# A nanobody against a RelE/StbE family toxin

An arginine stands where a strand gives way to a helix in the target, a type II toxin-antitoxin mRNA interferase of the RelE/StbE family from Verrucomicrobiota. The binder is a 126-residue nanobody. Every complex here is a computer model, and every binding outcome is predicted rather than measured.

Target sequence: MSQATEIYSREFDSVFLKLPPRIRELVEAKIRDLGSHLADFPHRRLKGRSEYRLRAGDYRIIYEFDRARNILYLIAIGHRREVYR

Starting nanobody: EVQLQASGGGLVQAGGSLRLSCAASGRTSSIYAAAWFRQAPGKEREFVTAINWDNGITSYTDSVKGRFTISRDNAKNTVYLEMNSLKPEDTAVYYCATSSYWPGRGGWLDEFYDYWGQGTQVTVSS

This is the structural model for those sequences.
Amino acid sequence: MSQATEIYSREFDSVFLKLPPRIRELVEAKIRDLGSHLADFPHRRLKGRSEYRLRAGDYRIIYEFDRARNILYLIAIGHRREVYR
Amino acid sequence: EVQLQASGGGLVQAGGSLRLSCAASGRTSSIYAAAWFRQAPGKEREFVTAINWDNGITSYTDSVKGRFTISRDNAKNTVYLEMNSLKPEDTAVYYCATSSYWPGRGGWLDEFYDYWGQGTQVTVSS
């Protein structure tokens, strides 16, 4: 299965680019893994929303995806206590 | 909604230069990426270059690297394409486009761009 095309919102980048390098590497690895098997990934949908959640340590990545086009939309990222506010 | 107006096209001899402009109006605060695409007669529209609106990071298709330069002026809500060393193969309608996303590794796909200008014709004679 081919790697999904990743696209990033301004909101996602505003947090991601300021993360410590070790956390950025963890986040990148989690996103790459998700995108390597987008169709088979056990996606966890946010209750009452169209978006999904991916865990990376204490951080949560909010995303959407288009399975047919193999596209991964990175919507937001934040600390687990704050990203849902 | 973002409205885009591309201009600056024309007829130029091979080896010549042109500068395209694309003025954005409307909800311009939503712009996170701007790009130029081009479409030659009988061909599919293809990616040329993109710029991140906030940090200025650029991406170029291989055939234009070293010859074309994308830039933006956030105060004027305008993106530019400076084209040097033009070749007949560069002949196309050039379209500007914007997105509320930065496309990362996949920036070459036109489906990621939300708003499009009407295009401006560039013709390079041999």
């Amino acid at each position: 299965m081919s790697q999904a095309t990743e696209i990033y919102s301004r909101e996602f980048d505003s947090v991601f680019l300021k993360l410590p390098p070790r956390i950025r590497e963890l986040v990148e690895a989690k996103i790459r893994d998700l995108g390597s098997h987008l169709a088979d990934f056990p996606h966890r949908r946010l209750k009452g929303r169209s978006e999904y959640r991916l865990r990376a340590g204490d951080y949560r990545i909010i995303y959407e995806f288009d399975r047919a086009r193999n596209i991964l939309y990175l919507i937001a990222i934040g600390h687990r206590r704050e990203v849902y506010r | 909604e973002v409205q885009l107006q591309a201009s600056g096209g024309g007829l130029v001899q091979a080896g010549g230069s042109l500068r395209l402009s694309c003025a954005a109006s409307g909800r311009t605060s939503s712009i996170y990426a701007a790009a130029w695409f081009r479409q030659a007669p009988g061909k599919e529209r293809e990616f040329v270059t993109a710029i991140n609106w906030d940090n200025g990071i650029t991406s170029y298709t291989d055939s234009v690297k070293g010859r074309f330069t994308i830039s933006r002026d956030n105060a004027k809500n305008t993106v530019y394409l400076e084209m040097n060393s033009l070749k007949p193969e560069d002949t196309a309608v050039y379209y500007c486009a914007t997105s509320s996303y930065w496309p990362g590794r996949g920036g070459w796909l036109d489906e990621f761009y939300d708003y499009w200008g009407q295009g401006t014709q560039v013709t390079v004679s041999s």

Numbering is sequential along each chain, with no antibody scheme. The binder's CDR1 and CDR2 meet that arginine, Arg10, while CDR3 lies along the target strand from Thr5 to Tyr8. Each step mutates the working design, the best binder so far, and is compared with it.

## 1. p.Tyr32Ala

Predicted binding is reduced by p.Tyr32Ala, which is dropped. In CDR1, Tyr32 rests against target Ser9, Arg10 and Asp13 and hydrogen-bonds to Asp13. Alanine offers neither ring nor hydroxyl, which may explain why the variant has no reliable pose.

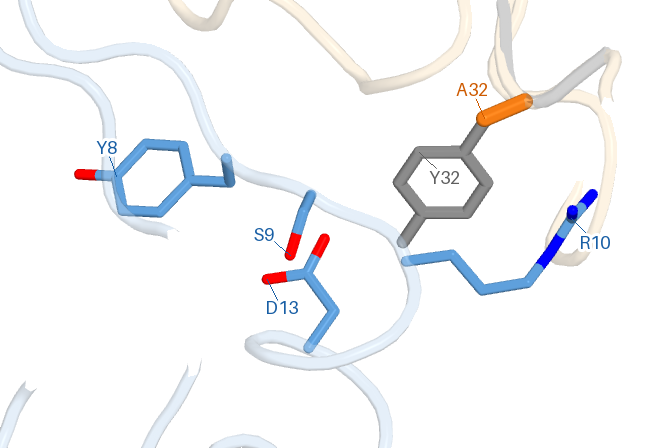
The p.Tyr32Ala variant is overlaid on the earlier pose near target Ser9, Arg10 and Asp13, with the old side chain gray, the new one orange and target residues blue. Here and below, any dashes link polar atoms that lie close in one sampled model; the discussion ignores those that don't recur across predictions.

## 2. p.Phe112Leu

With p.Phe112Leu, predicted binding is greatly improved, and this becomes the working design. In CDR3, phenylalanine covers target Thr5, Ile7 and Ile71, whereas leucine keeps only the isoleucines. Binder Glu111 also loses its salt bridge to target Arg69. These losses do not explain the gain, though a smaller aliphatic side chain may fit the hydrophobic patch more easily.

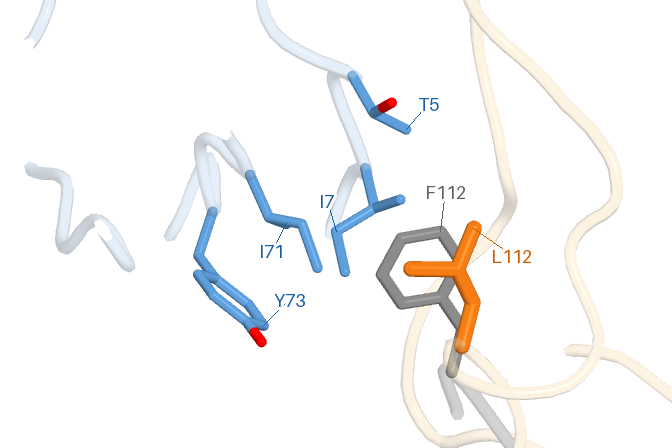
The p.Phe112Leu site is shown with target Thr5, Ile7 and Ile71.

## 3. p.Ile31Leu/p.Leu112Phe

The pair p.Ile31Leu/p.Leu112Phe sharply reduces predicted binding and is discarded. Previously, CDR1 Ile31 makes a backbone hydrogen bond to target Arg10 and Leu112 sits on the target's isoleucines; now the placement is uncertain. Restoring phenylalanine undoes step 2, but the starting design docks with it, so Leu31 probably contributes too.

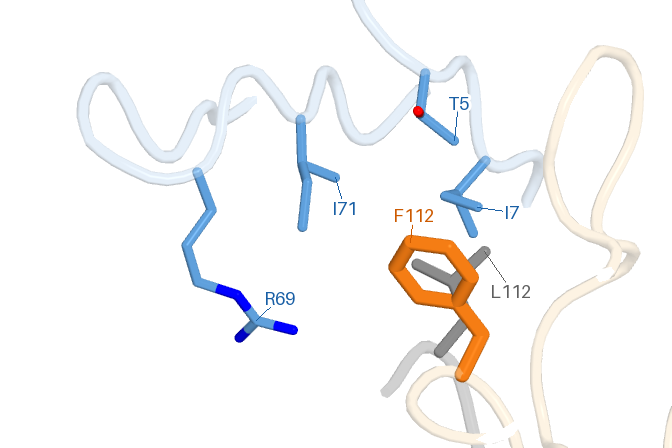
Target Thr5, Ile7, Arg69 and Ile71 are drawn around p.Leu112Phe.

## 4. p.Gly104Arg/p.Gly107Pro

Predicted binding is improved by p.Gly104Arg/p.Gly107Pro, and both CDR3 mutations carry forward. Gly104 offers a backbone hydrogen bond to target Glu6. Arginine instead lies against target Tyr8 and Phe16 and forms a salt bridge with Asp13, using both its long stem and its charged tip. Position 107 only grazes target Thr5 either way, though proline may stiffen the loop. Binder Tyr101 loses contact with target Ile75.

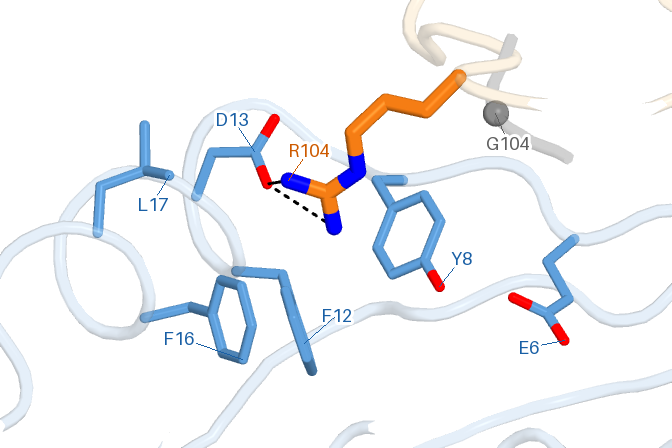
The p.Gly104Arg site appears with target Glu6, Tyr8, Asp13 and Phe16.

## 5. p.Arg104Val

A large reduction in predicted binding follows p.Arg104Val, so arginine stays. Valine touches target Tyr8 and recovers the backbone bond to Glu6, but loses Phe16 and the Asp13 salt bridge. Reach and positive charge appear to matter here.

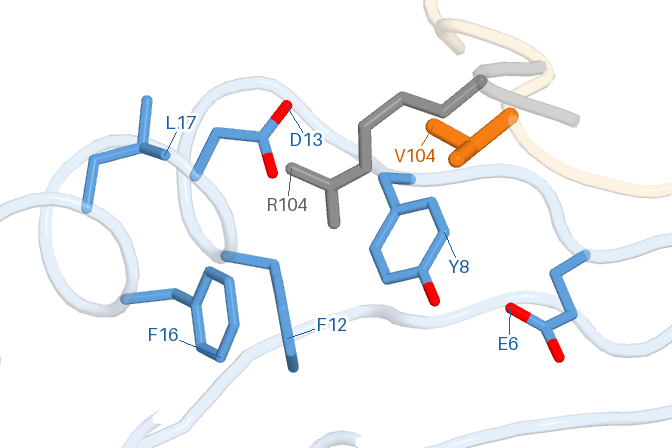
Target Glu6, Tyr8, Asp13 and Phe16 surround p.Arg104Val.

## 6. p.Tyr32Lys/p.Asp54His/p.Ser100Trp

Under p.Tyr32Lys/p.Asp54His/p.Ser100Trp, predicted binding is heavily reduced, and none is kept. The variant gives up the Tyr32 ring and the CDR2 Asp54 carboxylate that pairs with target Arg10. It also adds bulk at CDR3 position 100, where serine skims target Tyr8 to Arg10. No dependable pose emerges, and the effects cannot be separated.

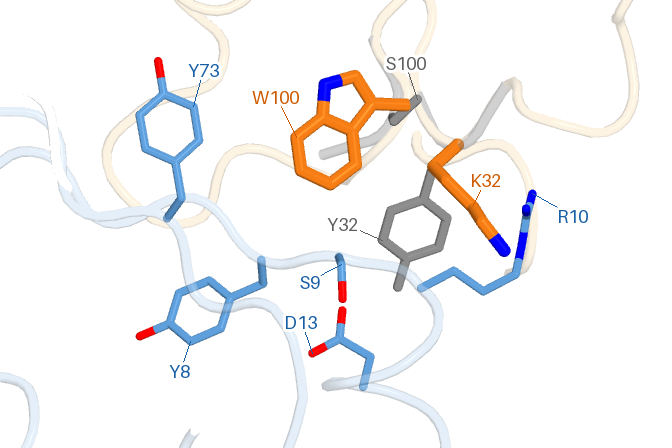
The p.Tyr32Lys/p.Ser100Trp mutations are overlaid on the earlier pose beside target Tyr8, Ser9, Arg10 and Asp13.

## 7. p.Ser100Tyr/p.Tyr101Leu

The CDR3 pair p.Ser100Tyr/p.Tyr101Leu strongly reduces predicted binding and is set aside. Tyr101 spans target Ile7, Tyr8, Ser9 and Tyr73; leucine misses Tyr8, and the new Tyr100 only brushes Arg10. Binder Leu112 loses target Thr5 and Ile71, although Glu111 regains its Arg69 salt bridge. The loop may sit less well, through either mutation.

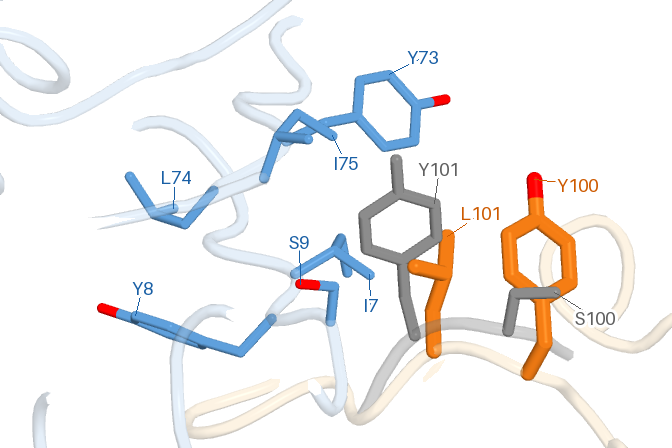
The p.Ser100Tyr/p.Tyr101Leu pair is shown with target Ile7, Tyr8, Ser9 and Tyr73.

## 8. p.Tyr32Glu/p.Tyr101Asn

Predicted binding is much reduced with p.Tyr32Glu/p.Tyr101Asn, and the working design stands. The rings covering target Ile7 to Arg10 give way to smaller polar groups, and glutamate could repel target Asp13. The model cannot place this variant with confidence.

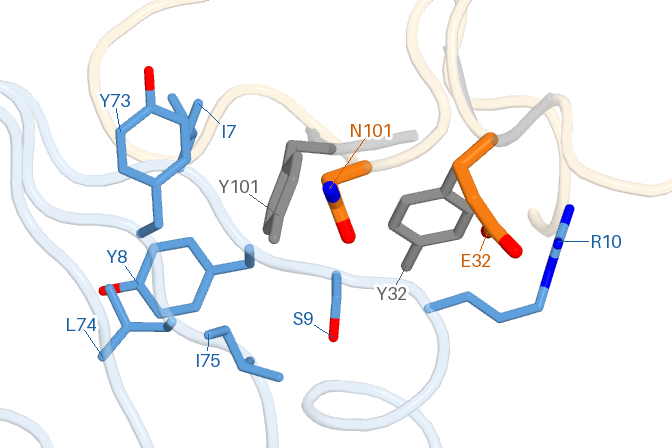
The p.Tyr32Glu/p.Tyr101Asn variant is laid over the earlier pose near target Ile7, Tyr8, Ser9, Arg10 and Tyr73.

## 9. p.Ile31Met

The mutation p.Ile31Met leaves predicted binding essentially unchanged and is not adopted. Either residue bonds to target Arg10 through its backbone, which plausibly allows some side-chain variation, although step 3 urges caution. Binder Arg104 gains a backbone bond to target Glu6 without evident benefit.

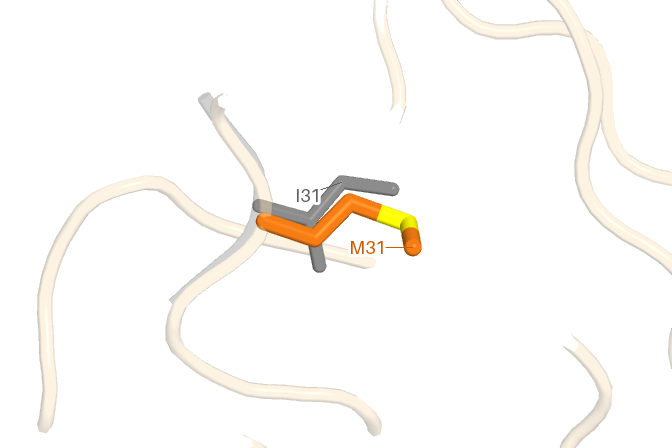
The p.Ile31Met site has no target residue close enough to draw.

## 10. p.Arg105Ile

With p.Arg105Ile, predicted binding is reduced, so Arg105 remains. This CDR3 arginine forms a salt bridge with target Glu6 but lies near the like-charged Arg32. Isoleucine hardly touches the target, only skimming Thr5. Losing the attraction seems to cost more than relieving the repulsion gains.

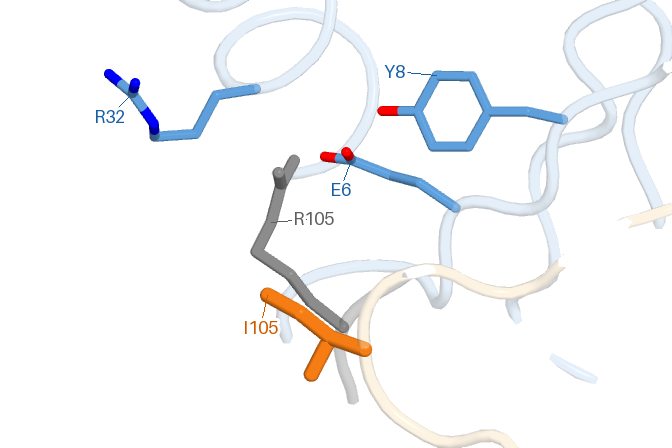
Target Glu6, Tyr8 and Arg32 are drawn near p.Arg105Ile.

## 11. p.Pro103Val

Predicted binding is about the same after p.Pro103Val, and proline stays. In CDR3, proline lightly touches target Glu6 and Ile7, while valine settles against Ile7. Binder Tyr101 regains target Ile75, and Arg104 and Arg105 add backbone bonds to Glu6, but Leu112 loses Thr5. The added contacts bring no net advantage.

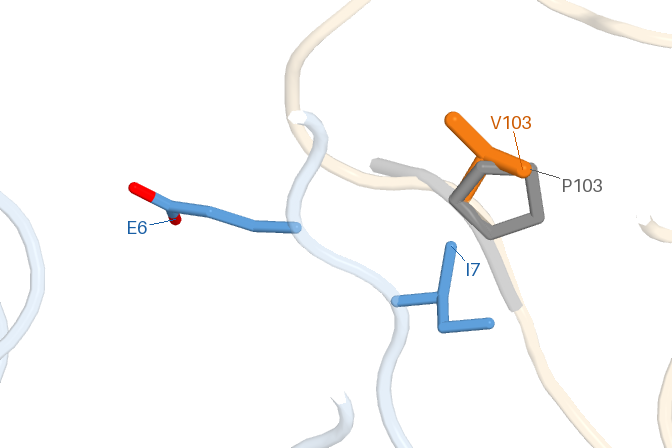
The p.Pro103Val site is shown beside target Glu6 and Ile7.

## 12. p.Tyr32His

Introducing p.Tyr32His greatly reduces predicted binding, and tyrosine is retained. No trustworthy pose results. Histidine is aromatic and can hydrogen-bond, but may be too short to cover target Ser9 and Arg10 while reaching Asp13.

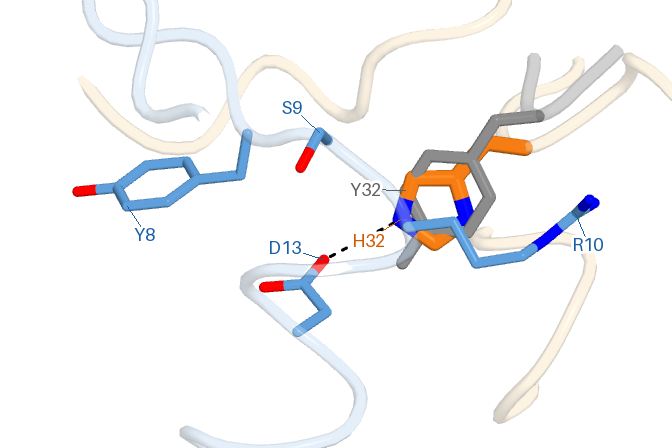
Target Tyr8, Ser9, Arg10 and Asp13 frame p.Tyr32His.

## 13. p.Pro103Val/p.Leu109Pro/p.Leu112Val

The CDR3 combination p.Pro103Val/p.Leu109Pro/p.Leu112Val improves predicted binding and becomes the working design. Pro109 rests on target Thr5, where leucine had no stable contact. Val112 keeps Ile7 but releases Thr5 and Ile71, and Val103 only skims the strand. Because p.Pro103Val alone was neutral, the gain probably involves the other mutations, perhaps through a reshaped loop.

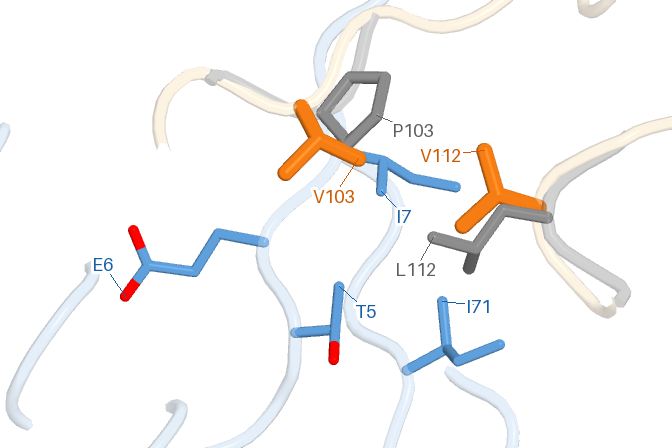
The p.Pro103Val/p.Leu112Val mutations appear with target Thr5, Glu6, Ile7 and Ile71.

## 14. p.Ser29Asp/p.Asn55Thr/p.Glu111Asp

Predicted binding is reduced by p.Ser29Asp/p.Asn55Thr/p.Glu111Asp, and the set is dropped. CDR1 position 29 keeps its backbone bond to target Arg10, and CDR2 position 55 still makes no lasting contact. Asp111 adds a salt bridge to target Arg69, which glutamate only leans on. Binder Arg104 gains a backbone bond to target Glu6 but loses Phe16, and Pro109 leaves Thr5. The lost packing may outweigh the polar gains.

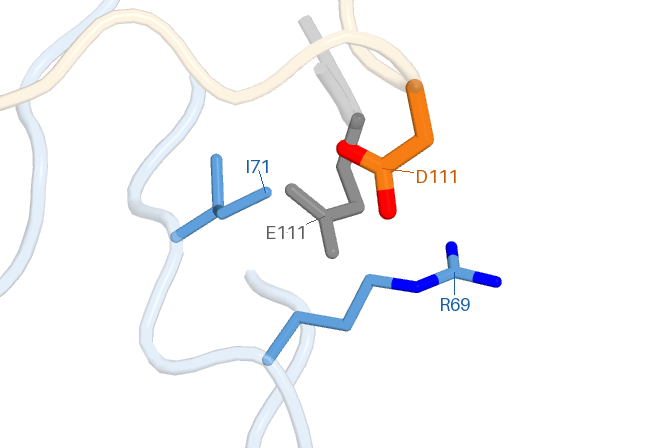
Target Arg69 and Ile71 are drawn beside p.Glu111Asp.

## 15. p.Ser100Arg

With p.Ser100Arg, predicted binding is effectively unchanged, so serine stays. Both residues only graze target Tyr8, Ser9 and Arg10, suggesting that the added charge has little to act on.

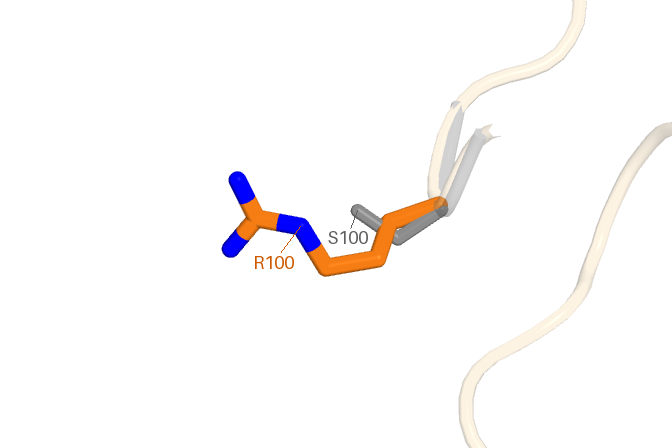
The p.Ser100Arg site is shown with no target residue near enough to include.

## 16. p.Tyr32Trp/p.Val103Phe/p.Arg105Ser

The triple p.Tyr32Trp/p.Val103Phe/p.Arg105Ser markedly reduces predicted binding and is discarded. Tryptophan removes the hydroxyl available to target Asp13, phenylalanine adds bulk by the strand, and serine removes the charge near target Arg32. The pose is unresolved. Earlier steps make position 32 a suspect, without proving it responsible.

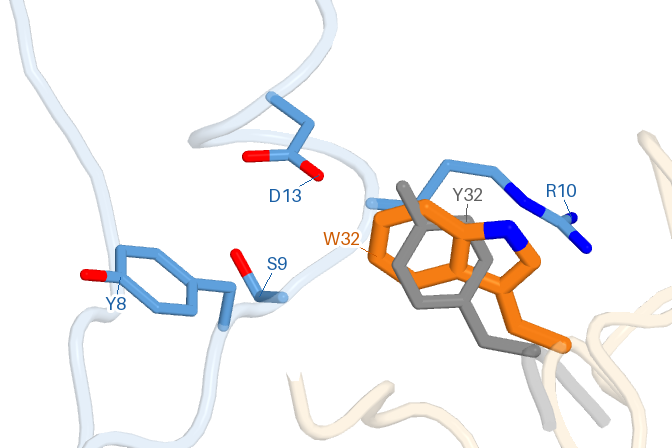
The p.Tyr32Trp site appears with target Tyr8, Ser9, Arg10 and Asp13.

## 17. p.Tyr32Leu/p.Arg104Lys/p.Glu111Tyr

A steep reduction in predicted binding accompanies p.Tyr32Leu/p.Arg104Lys/p.Glu111Tyr, and none carries forward. Both binder partners of target Asp13 change, as does the glutamate against target Arg69. Lysine keeps the charge but lacks arginine's flat guanidinium. Without a credible pose or separate tests, the cause remains open.

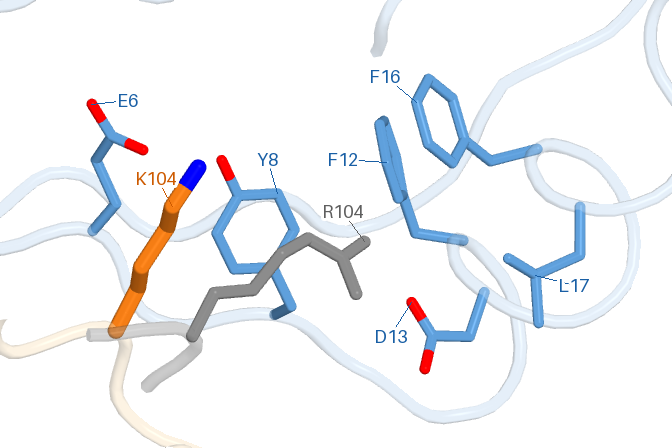
Target Tyr8, Asp13 and Phe16 are drawn around p.Arg104Lys.

## 18. p.Ser100Asp/p.Val112Ile

Predicted binding holds about level under p.Ser100Asp/p.Val112Ile, which is not adopted. Aspartate skims the same target residues as serine, and isoleucine rests on target Ile7 as valine does. With step 15, this suggests position 100 tolerates either charge.

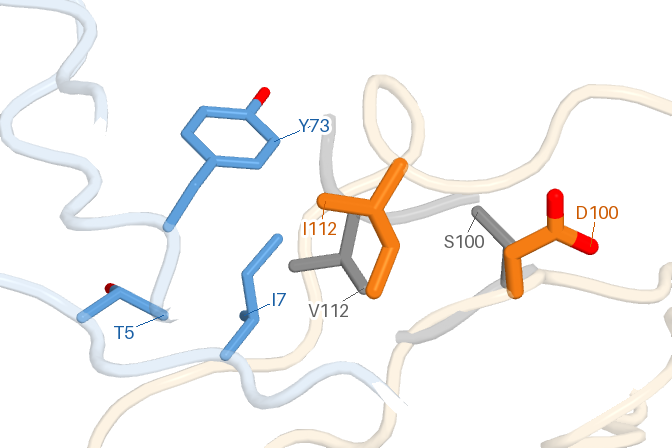
The p.Ser100Asp/p.Val112Ile pair is shown with target Thr5, Ile7 and Tyr73.

## 19. p.Asp54Ser/p.Val112Thr

The pair p.Asp54Ser/p.Val112Thr reduces predicted binding, and the working design stands. Ser54 loses the salt bridge and scarcely reaches target Arg10. Thr112 still meets target Ile7, but brings a hydroxyl to a hydrophobic surface. Either could be responsible.

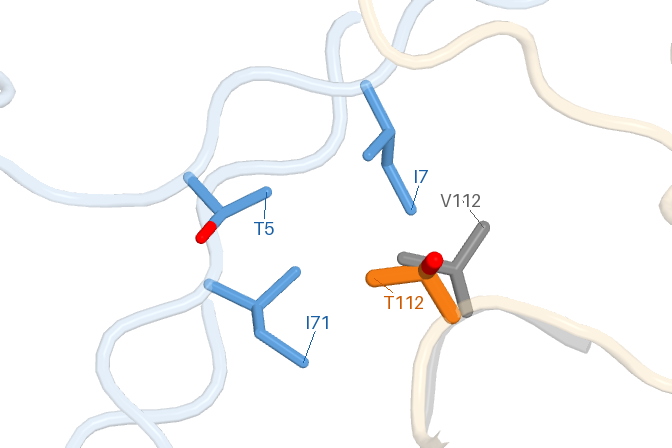
Target Thr5, Ile7 and Ile71 are drawn near p.Val112Thr.

## The final design and what the target favors

The best design comes from step 13. It carries p.Pro103Val/p.Gly104Arg/p.Gly107Pro/p.Leu109Pro/p.Phe112Val, all in CDR3, with a confidently modeled interface and greatly improved predicted binding over the start.

Final nanobody: EVQLQASGGGLVQAGGSLRLSCAASGRTSSIYAAAWFRQAPGKEREFVTAINWDNGITSYTDSVKGRFTISRDNAKNTVYLEMNSLKPEDTAVYYCATSSYWVRRGPWPDEVYDYWGQGTQVTVSS

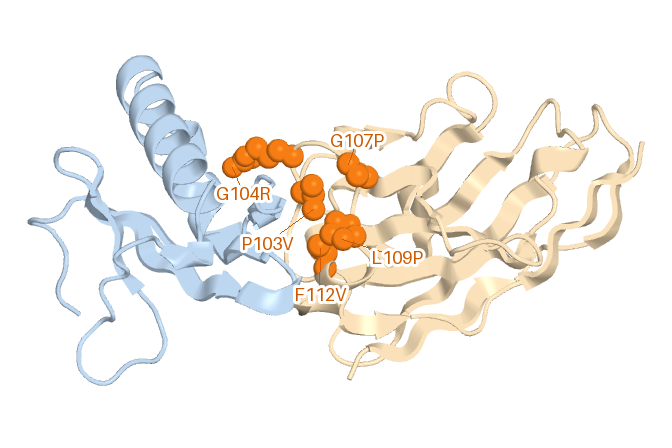
The whole final complex shows the target in pale blue, the binder in pale orange and side chains that differ from the start as orange spheres.

At the target's helix, the predictions favor binder Tyr32 against Arg10 and Asp13, and Arg104 reaching Tyr8, Phe16 and Asp13. They are also consistent with keeping acidic Asp54 opposite Arg10, which the backbones of binder Ser29 and Ile31 hold as well.

Along the target's strand, the favored arrangement has the broad ring of binder Tyr101 over Ile7 to Ser9 and Tyr73, the Trp102 backbone bonded to Tyr8, Pro109 on Thr5, and a modest aliphatic residue at 112 against Ile7. Binder Arg105 is preferred to isoleucine, although its Glu6 salt bridge is absent from the final model.

The predictions argue against replacing Tyr32, putting a short hydrophobe at 104 or restoring phenylalanine at 112. Adding charge at 100 shows no benefit, and pursuing a salt bridge to target Arg69 looks unrewarding when packing elsewhere is lost.